User: The target is phosphinothricin acetyltransferase YwnH.

Target sequence: MRVRLAEPKDTVSIAAIYNQGIEERSSTFETAPRSLADMLDRINAMERYPVLVMVDEANQVFGWAGLSSYRGRACYDGIADFSIYLDRSVRGEGLGKQLLQSLLAEAEARGFWKVLSRIFTFNHASLALCEACGFRQVGVYEKHACLEGRWLDCVIVERLFPINQPA

Starting nanobody binder, numbered sequentially: QVQLVESGGGLVQAGGSLRLSCTASGYTSGIYVMAWYRQAPGKERELVAAINGFFRTLYADSVKGRFTISRDNTKNTVSLQMDSLKPEDTAVYYCNAKVRYRDDLEFKEFWGQGTQVTVSS

Structure prediction before any mutation:
Amino acid sequence: MRVRLAEPKDTVSIAAIYNQGIEERSSTFETAPRSLADMLDRINAMERYPVLVMVDEANQVFGWAGLSSYRGRACYDGIADFSIYLDRSVRGEGLGKQLLQSLLAEAEARGFWKVLSRIFTFNHASLALCEACGFRQVGVYEKHACLEGRWLDCVIVERLFPINQPA
Amino acid sequence: QVQLVESGGGLVQAGGSLRLSCTASGYTSGIYVMAWYRQAPGKERELVAAINGFFRTLYADSVKGRFTISRDNTKNTVSLQMDSLKPEDTAVYYCNAKVRYRDDLEFKEFWGQGTQVTVSS
């Protein structure tokens, strides 16, 4: 398995893996499948917010991770949200750490001073992965999302890159 | 594979100055942070200063205002100007580079062999 930047040819696989998370209600606030056009637009606009894919020797995609905008104010310009998704077939094999470490290296290289996410409290795998990659748990938003009539709590996680903090 | 070669260490009296240099060779296009660490006898290796590809710098509190890190991208060299040296600055100084590869975003760190800095009282 290796990690590379996503390419337009990966769009179908990225959307398929993302939509597994929607079906499982485990890793996203969205309840409807994301379109191929939306994913392609994200891949074609990666100059600030990269999308990475984990591929085998046959270039088959088994996971993806990406950065996205946090907020539109200049004082937050160095902060990005992150997301990470693995195909069902490869979960629990340490590949999430490899993919997340590659995303963190990419974020640091691009000058971000922080990445963060909100992770459902029941997503123990993602929380353990973040801890293994040096994230700090900031706190818990209680009843932060309502999905299909169920109120969900979210853990806020952050990872700093001090070299990129403005002086 | 990045190779790092340090130079410029030595013996200096307290209050004196030294300039360390580190030259990178091999796959240098993937370097995105270069840094100096130091390790005194019986202590853990600690960050002294770092510089990224945007020329932003980070310093340990103990060296702020006395040390200056700089980077010459055309020569793949990072330097550490060390002024107002104290006996507490005595350590082996190590050059460090964080590297990512273009075709396989594998993260790696590389270290130099170290150069001794000794500050006499």

Advisor: All structures and binding effects here are computed, not measured, and may be mistaken.

User: What does Tyr32Leu + Leu58Ile do to the binder? Tyr32 in CDR1 rests on target Ala105, Glu108 and Ala109; Leu58 in CDR2 covers target Pro162 and Ile163.

Advisor: Predicted binding is much weaker, with no reliable pose. Losing the broad ring or moving leucine's branch may spoil the packing.

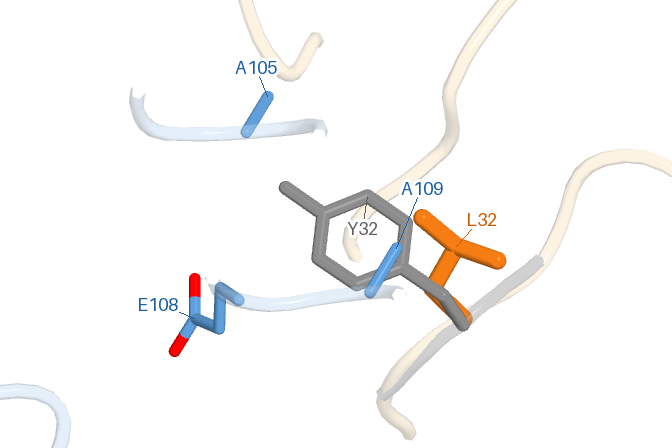
Tyr32Leu overlaid on the earlier pose near Ala105, Glu108 and Ala109, with old side chain gray, new orange and target blue. Each close-up shows one of several predicted models, with close polar atoms joined by dashes; a bond that most other predictions lack is treated as absent in the text.

User: And Val33Tyr + Asp103Leu? Val33 grazes target Glu108 and Ile163, while Asp103 in CDR3 hydrogen-bonds through its backbone to target Arg2.

Advisor: Computed binding goes down, and placement becomes uncertain. Tyrosine may be too bulky, or leucine unsuited beside arginine.

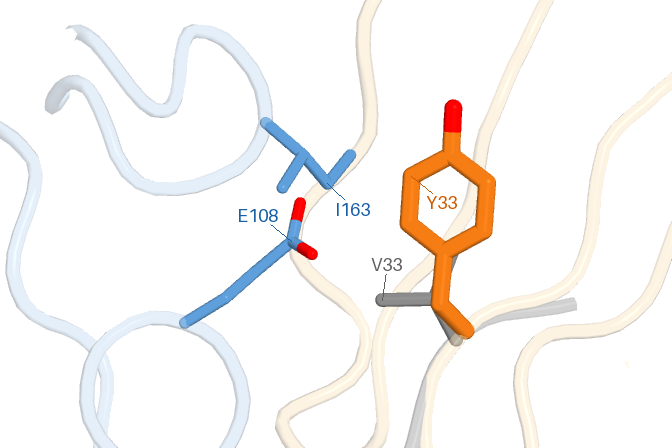
Val33Tyr with target Glu108 and Ile163.

User: What about Asp104Ser + Lys108Glu? Asp104 brushes target Arg2 and Val3; binder Lys108 has no lasting contact.

Advisor: It scores far below the starting design and lacks a dependable pose. Those sparse contacts don't explain why.

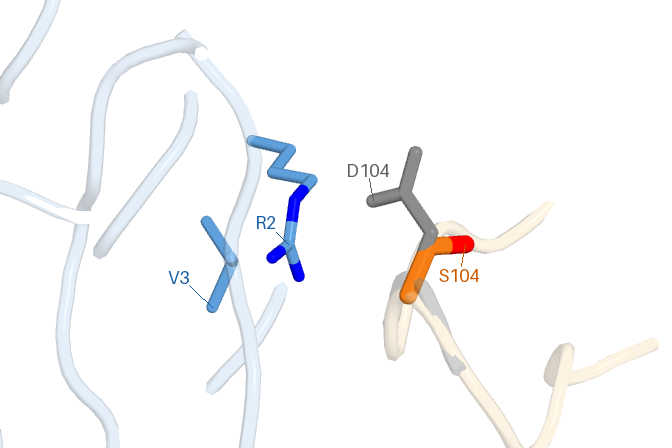
Asp104Ser with target Arg2 and Val3.

User: How does Val33Ile + Val99Ser fare? Val33 only skims target Glu108 and Ile163, and Val99 stays off the target.

Advisor: This is expected to enhance affinity, and it becomes the working design. Ile33 packs against both residues, while Ser99 remains uninvolved. One extra carbon plausibly fills a gap too small for tyrosine, though neither change is tested alone.

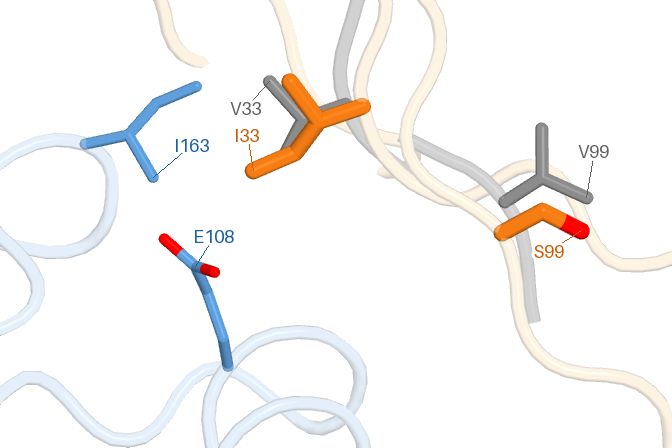
Val33Ile + Val99Ser with target Glu108 and Ile163.

User: What about Ala50Ile + Leu105Arg? Ala50 brushes target Ile163. Leu105 nestles among target Val3, Arg4, Leu5 and Leu52, its backbone hydrogen-bonding to Val3 and Ser102.

Advisor: Computed binding drops sharply, and no pose is trustworthy. Arginine brings charge into a largely hydrophobic patch, and isoleucine may crowd position 50.

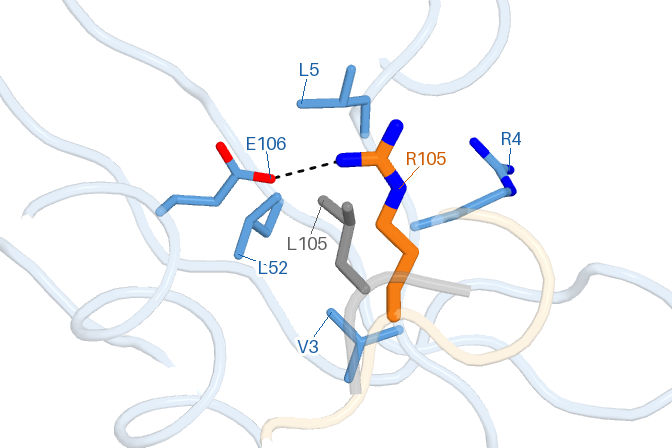
Leu105Arg with target Val3, Arg4, Leu5, Leu52 and Glu106.

User: And Lys98Val + Glu106Asn? Lys98 now just reaches target Glu108; binder Glu106 grazes target Val3, Gln98 and Ser102.

Advisor: The variant scores far below the working design, without a settled pose. Such light contacts offer no clear explanation.

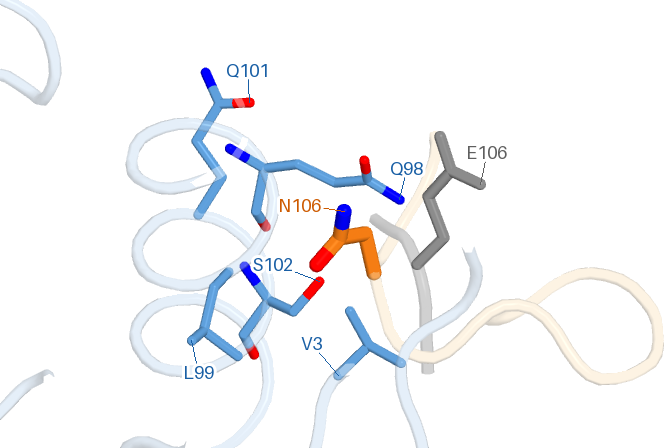
Glu106Asn overlaid on the earlier pose near target Val3, Gln98 and Ser102.

User: What happens with Tyr32Pro + Leu58Phe + Asp104Glu + Leu105Arg? The old residues touch the target's Ala105 helix, Pro162 and Ile163, Arg2 and Val3, and the Leu5 patch, respectively.

Advisor: A much weaker binder is expected, and its position is unclear. Three packing residues change together, so the cause cannot be singled out.

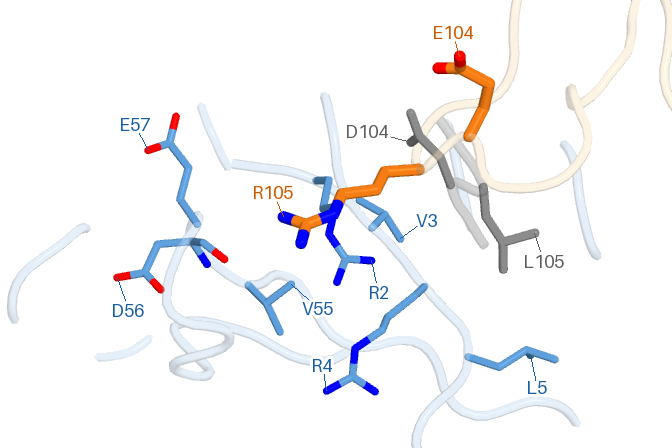
Leu105Arg + Asp104Glu overlaid on the earlier pose near target Arg2, Val3, Arg4 and Leu5.

User: How about Met34Leu + Arg102Pro + Asp104Asn + Glu106Val? Met34 and Arg102 make no steady contact. Asp104 skims target Arg2 and Val3; binder Glu106 skims Val3, Gln98 and Ser102.

Advisor: Predicted binding is stronger, so all four enter the working design. Asn104 still touches lightly, and the others hold no contact. The contacts don't explain the gain; proline might stiffen CDR3.

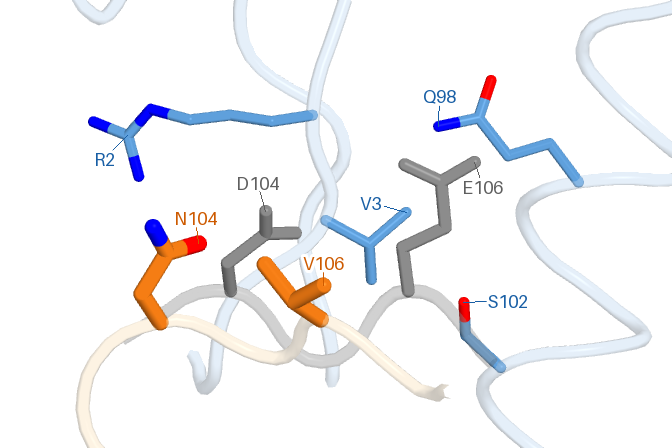
Glu106Val + Asp104Asn with target Arg2, Val3, Gln98 and Ser102.

User: And Phe55Gly + Phe107Pro? Phe55 is clear of the target, while Phe107 leans on target Ala105.

Advisor: Computed binding goes up greatly, and both join the working design. Pro107 packs on target Gln101 and Ala105; Gly55 touches nothing consistently. Binder Asn104 now packs on target Arg2 and hydrogen-bonds to Val3's backbone, and Asp103 regains its Arg2 bond. Binder Lys98 loses a salt bridge to target Glu108, and Arg100 leaves target Ala109. Proline may shape CDR3 to fit the target's strand, though glycine could also contribute.

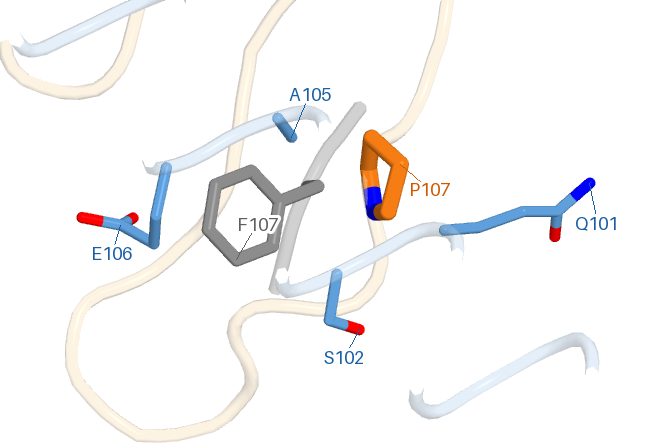
Phe107Pro with target Gln101, Ser102, Ala105 and Glu106.

User: What of Phe54Trp + Asp103Gly + Val106Phe + Pro107Ser? On the target, Phe54 covers Arg110 and Gly111, Asp103 bonds to Arg2, Val106 touches Val3 and Ser102, and Pro107 meets Gln101 and Ala105.

Advisor: This is expected to reduce affinity greatly. Trp54 additionally reaches target Ala109, and Gly103 keeps the backbone bond. But Phe106 shifts to target Gln98, Ser107 only grazes Ala105, and binder Asn104 loses its grip. A looser CDR3 may outweigh the added contacts, which include the restored Lys98 salt bridge.

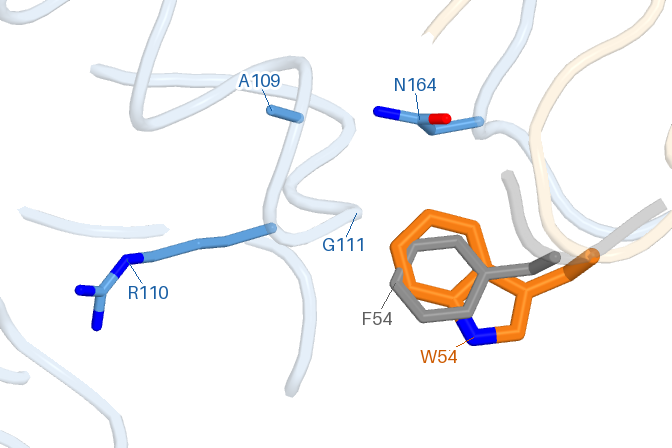
Phe54Trp with target Ala109, Arg110, Gly111 and Asn164.

User: And Ala50Val + Leu105Phe? Ala50 brushes target Ile163; Leu105 occupies the patch formed by target Val3, Arg4, Leu5, Leu52 and Glu106.

Advisor: Predicted binding is far weaker. Val50 packs on Ile163 and Phe105 retains leucine's partners, yet binder Asp103 and Asn104 lose their hydrogen bonds to the target's strand. The extra bulk may displace CDR3.

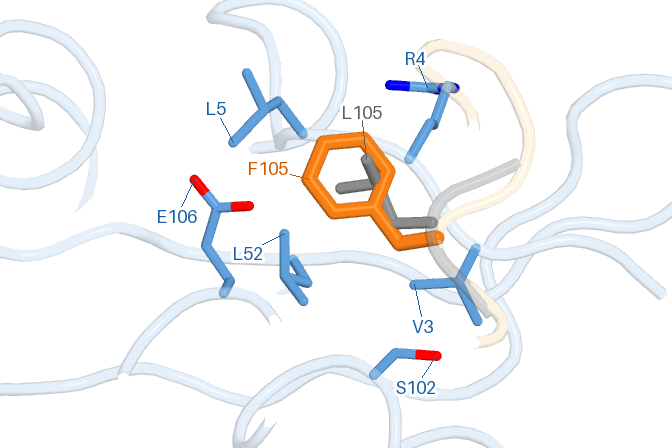
Leu105Phe with target Val3, Arg4, Leu5, Leu52, Ser102 and Glu106.

User: How does Phe54Glu + Pro107Arg do? Phe54 lies on target Arg110 and Gly111, Pro107 on target Gln101 and Ala105.

Advisor: It scores far below the working design. Glu54 makes no lasting contact, Arg107 keeps only Ala105, and binder Arg56 leaves target Pro166. Despite its positive charge, Arg110 seems to serve as a packing surface.

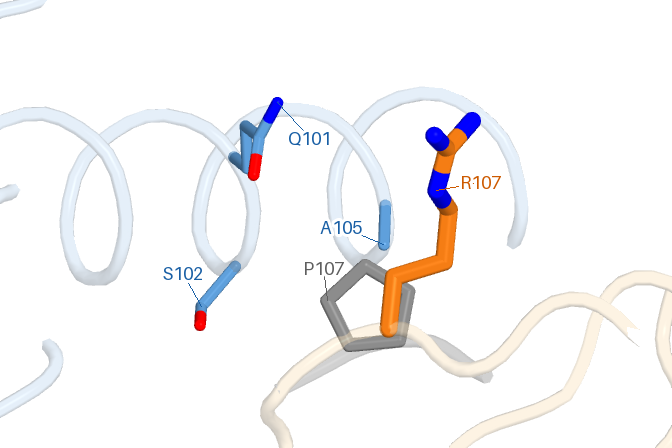
Pro107Arg with target Gln101, Ser102 and Ala105.

User: What about Ala50Phe + Phe54Glu? Again, Ala50 skims target Ile163, and Phe54 covers target Arg110 and Gly111.

Advisor: Computed binding falls steeply. Phe50 packs on Ile163, apparently at binder Ile33's expense. Glu54 again finds no partner and binder Arg56 again loses target Pro166, suggesting that the ring at 54 supports this edge.

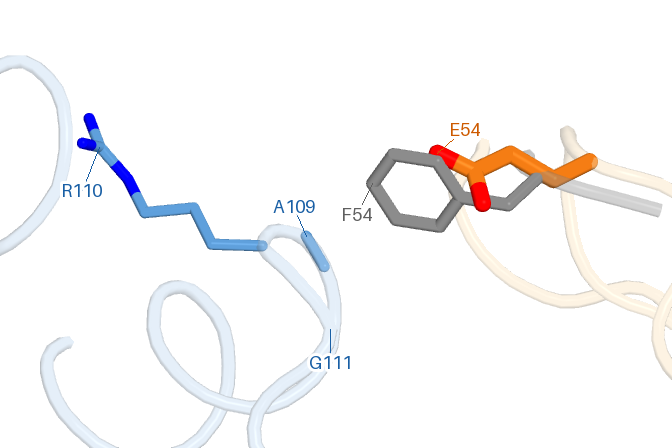
Phe54Glu with target Ala109, Arg110 and Gly111.

User: And Tyr32Phe + Asn52Val? Tyr32 sits on target Ala105, Glu108 and Ala109. Asn52 packs on target Ile163 and hydrogen-bonds to Asn164.

Advisor: Expect a much weaker binder, with no convincing pose. Valine cannot form a side-chain hydrogen bond, and phenylalanine lacks tyrosine's hydroxyl; either could matter.

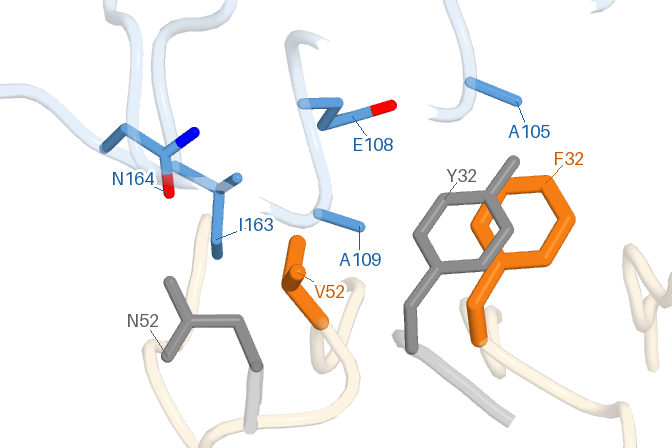
Tyr32Phe + Asn52Val with target Ala105, Glu108, Ala109, Ile163 and Asn164.

User: What does Ile51Trp + Arg56Tyr + Leu105Asn + Val106Gln do? On the target, Ile51 grazes Ile163, Arg56 meets Pro166, Leu105 fills the Leu5 patch, and Val106 touches Val3 and Ser102.

Advisor: Predicted binding is much weaker, and the binder cannot be reliably placed. Polar residues at 105 and 106 probably suit the hydrophobic patch poorly, though the CDR2 changes may contribute.

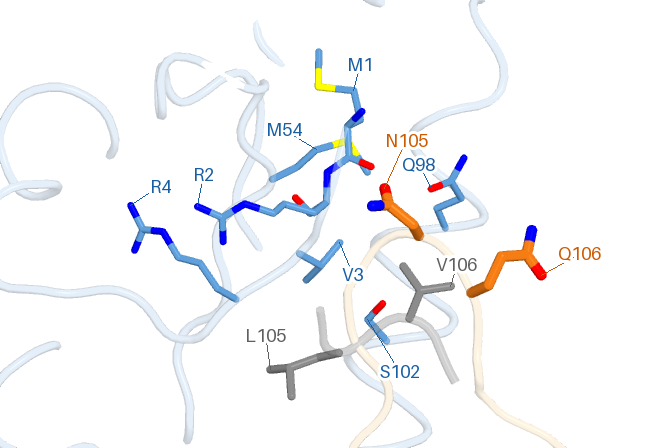
Leu105Asn + Val106Gln overlaid on the earlier pose near target Arg2, Val3, Arg4, Gln98 and Ser102.

User: Which design comes out best?

Advisor: The one carrying Val33Ile + Met34Leu + Phe55Gly + Val99Ser + Arg102Pro + Asp104Asn + Glu106Val + Phe107Pro. Its predicted binding is far stronger than the start's, with a confidently modelled interface.

Its sequence: QVQLVESGGGLVQAGGSLRLSCTASGYTSGIYILAWYRQAPGKERELVAAINGFGRTLYADSVKGRFTISRDNTKNTVSLQMDSLKPEDTAVYYCNAKSRYPDNLVPKEFWGQGTQVTVSS

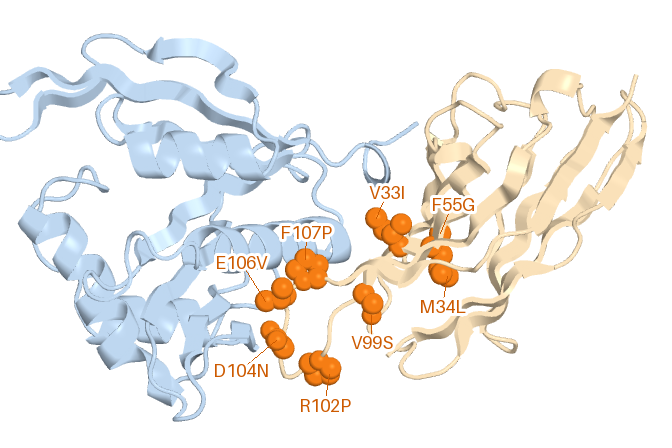
The final complex, with target pale blue, binder pale orange and changed side chains as orange spheres.

User: What does this target want from a binder?

Advisor: The predictions favor a CDR3 fitted against the target's Arg2 to Leu5 strand: hydrogen bonds from Asp103 and Asn104, leucine at 105 in the hydrophobic patch, compact valine at 106, and proline at 107 against the neighboring helix. Binder Arg100 adds a salt bridge to target Glu106.

Elsewhere, they favor binder Tyr32 over the helix's alanines, Ile33 and Leu58 around target Ile163, Asn52 bonding to target Asn164, and Phe54 on target Arg110.

They disfavor enlarging binder position 50, charged, polar or aromatic replacements at 105, glutamate at 54, and replacing Tyr32 or Pro107. Every variant combines changes, so these individual preferences remain inferences.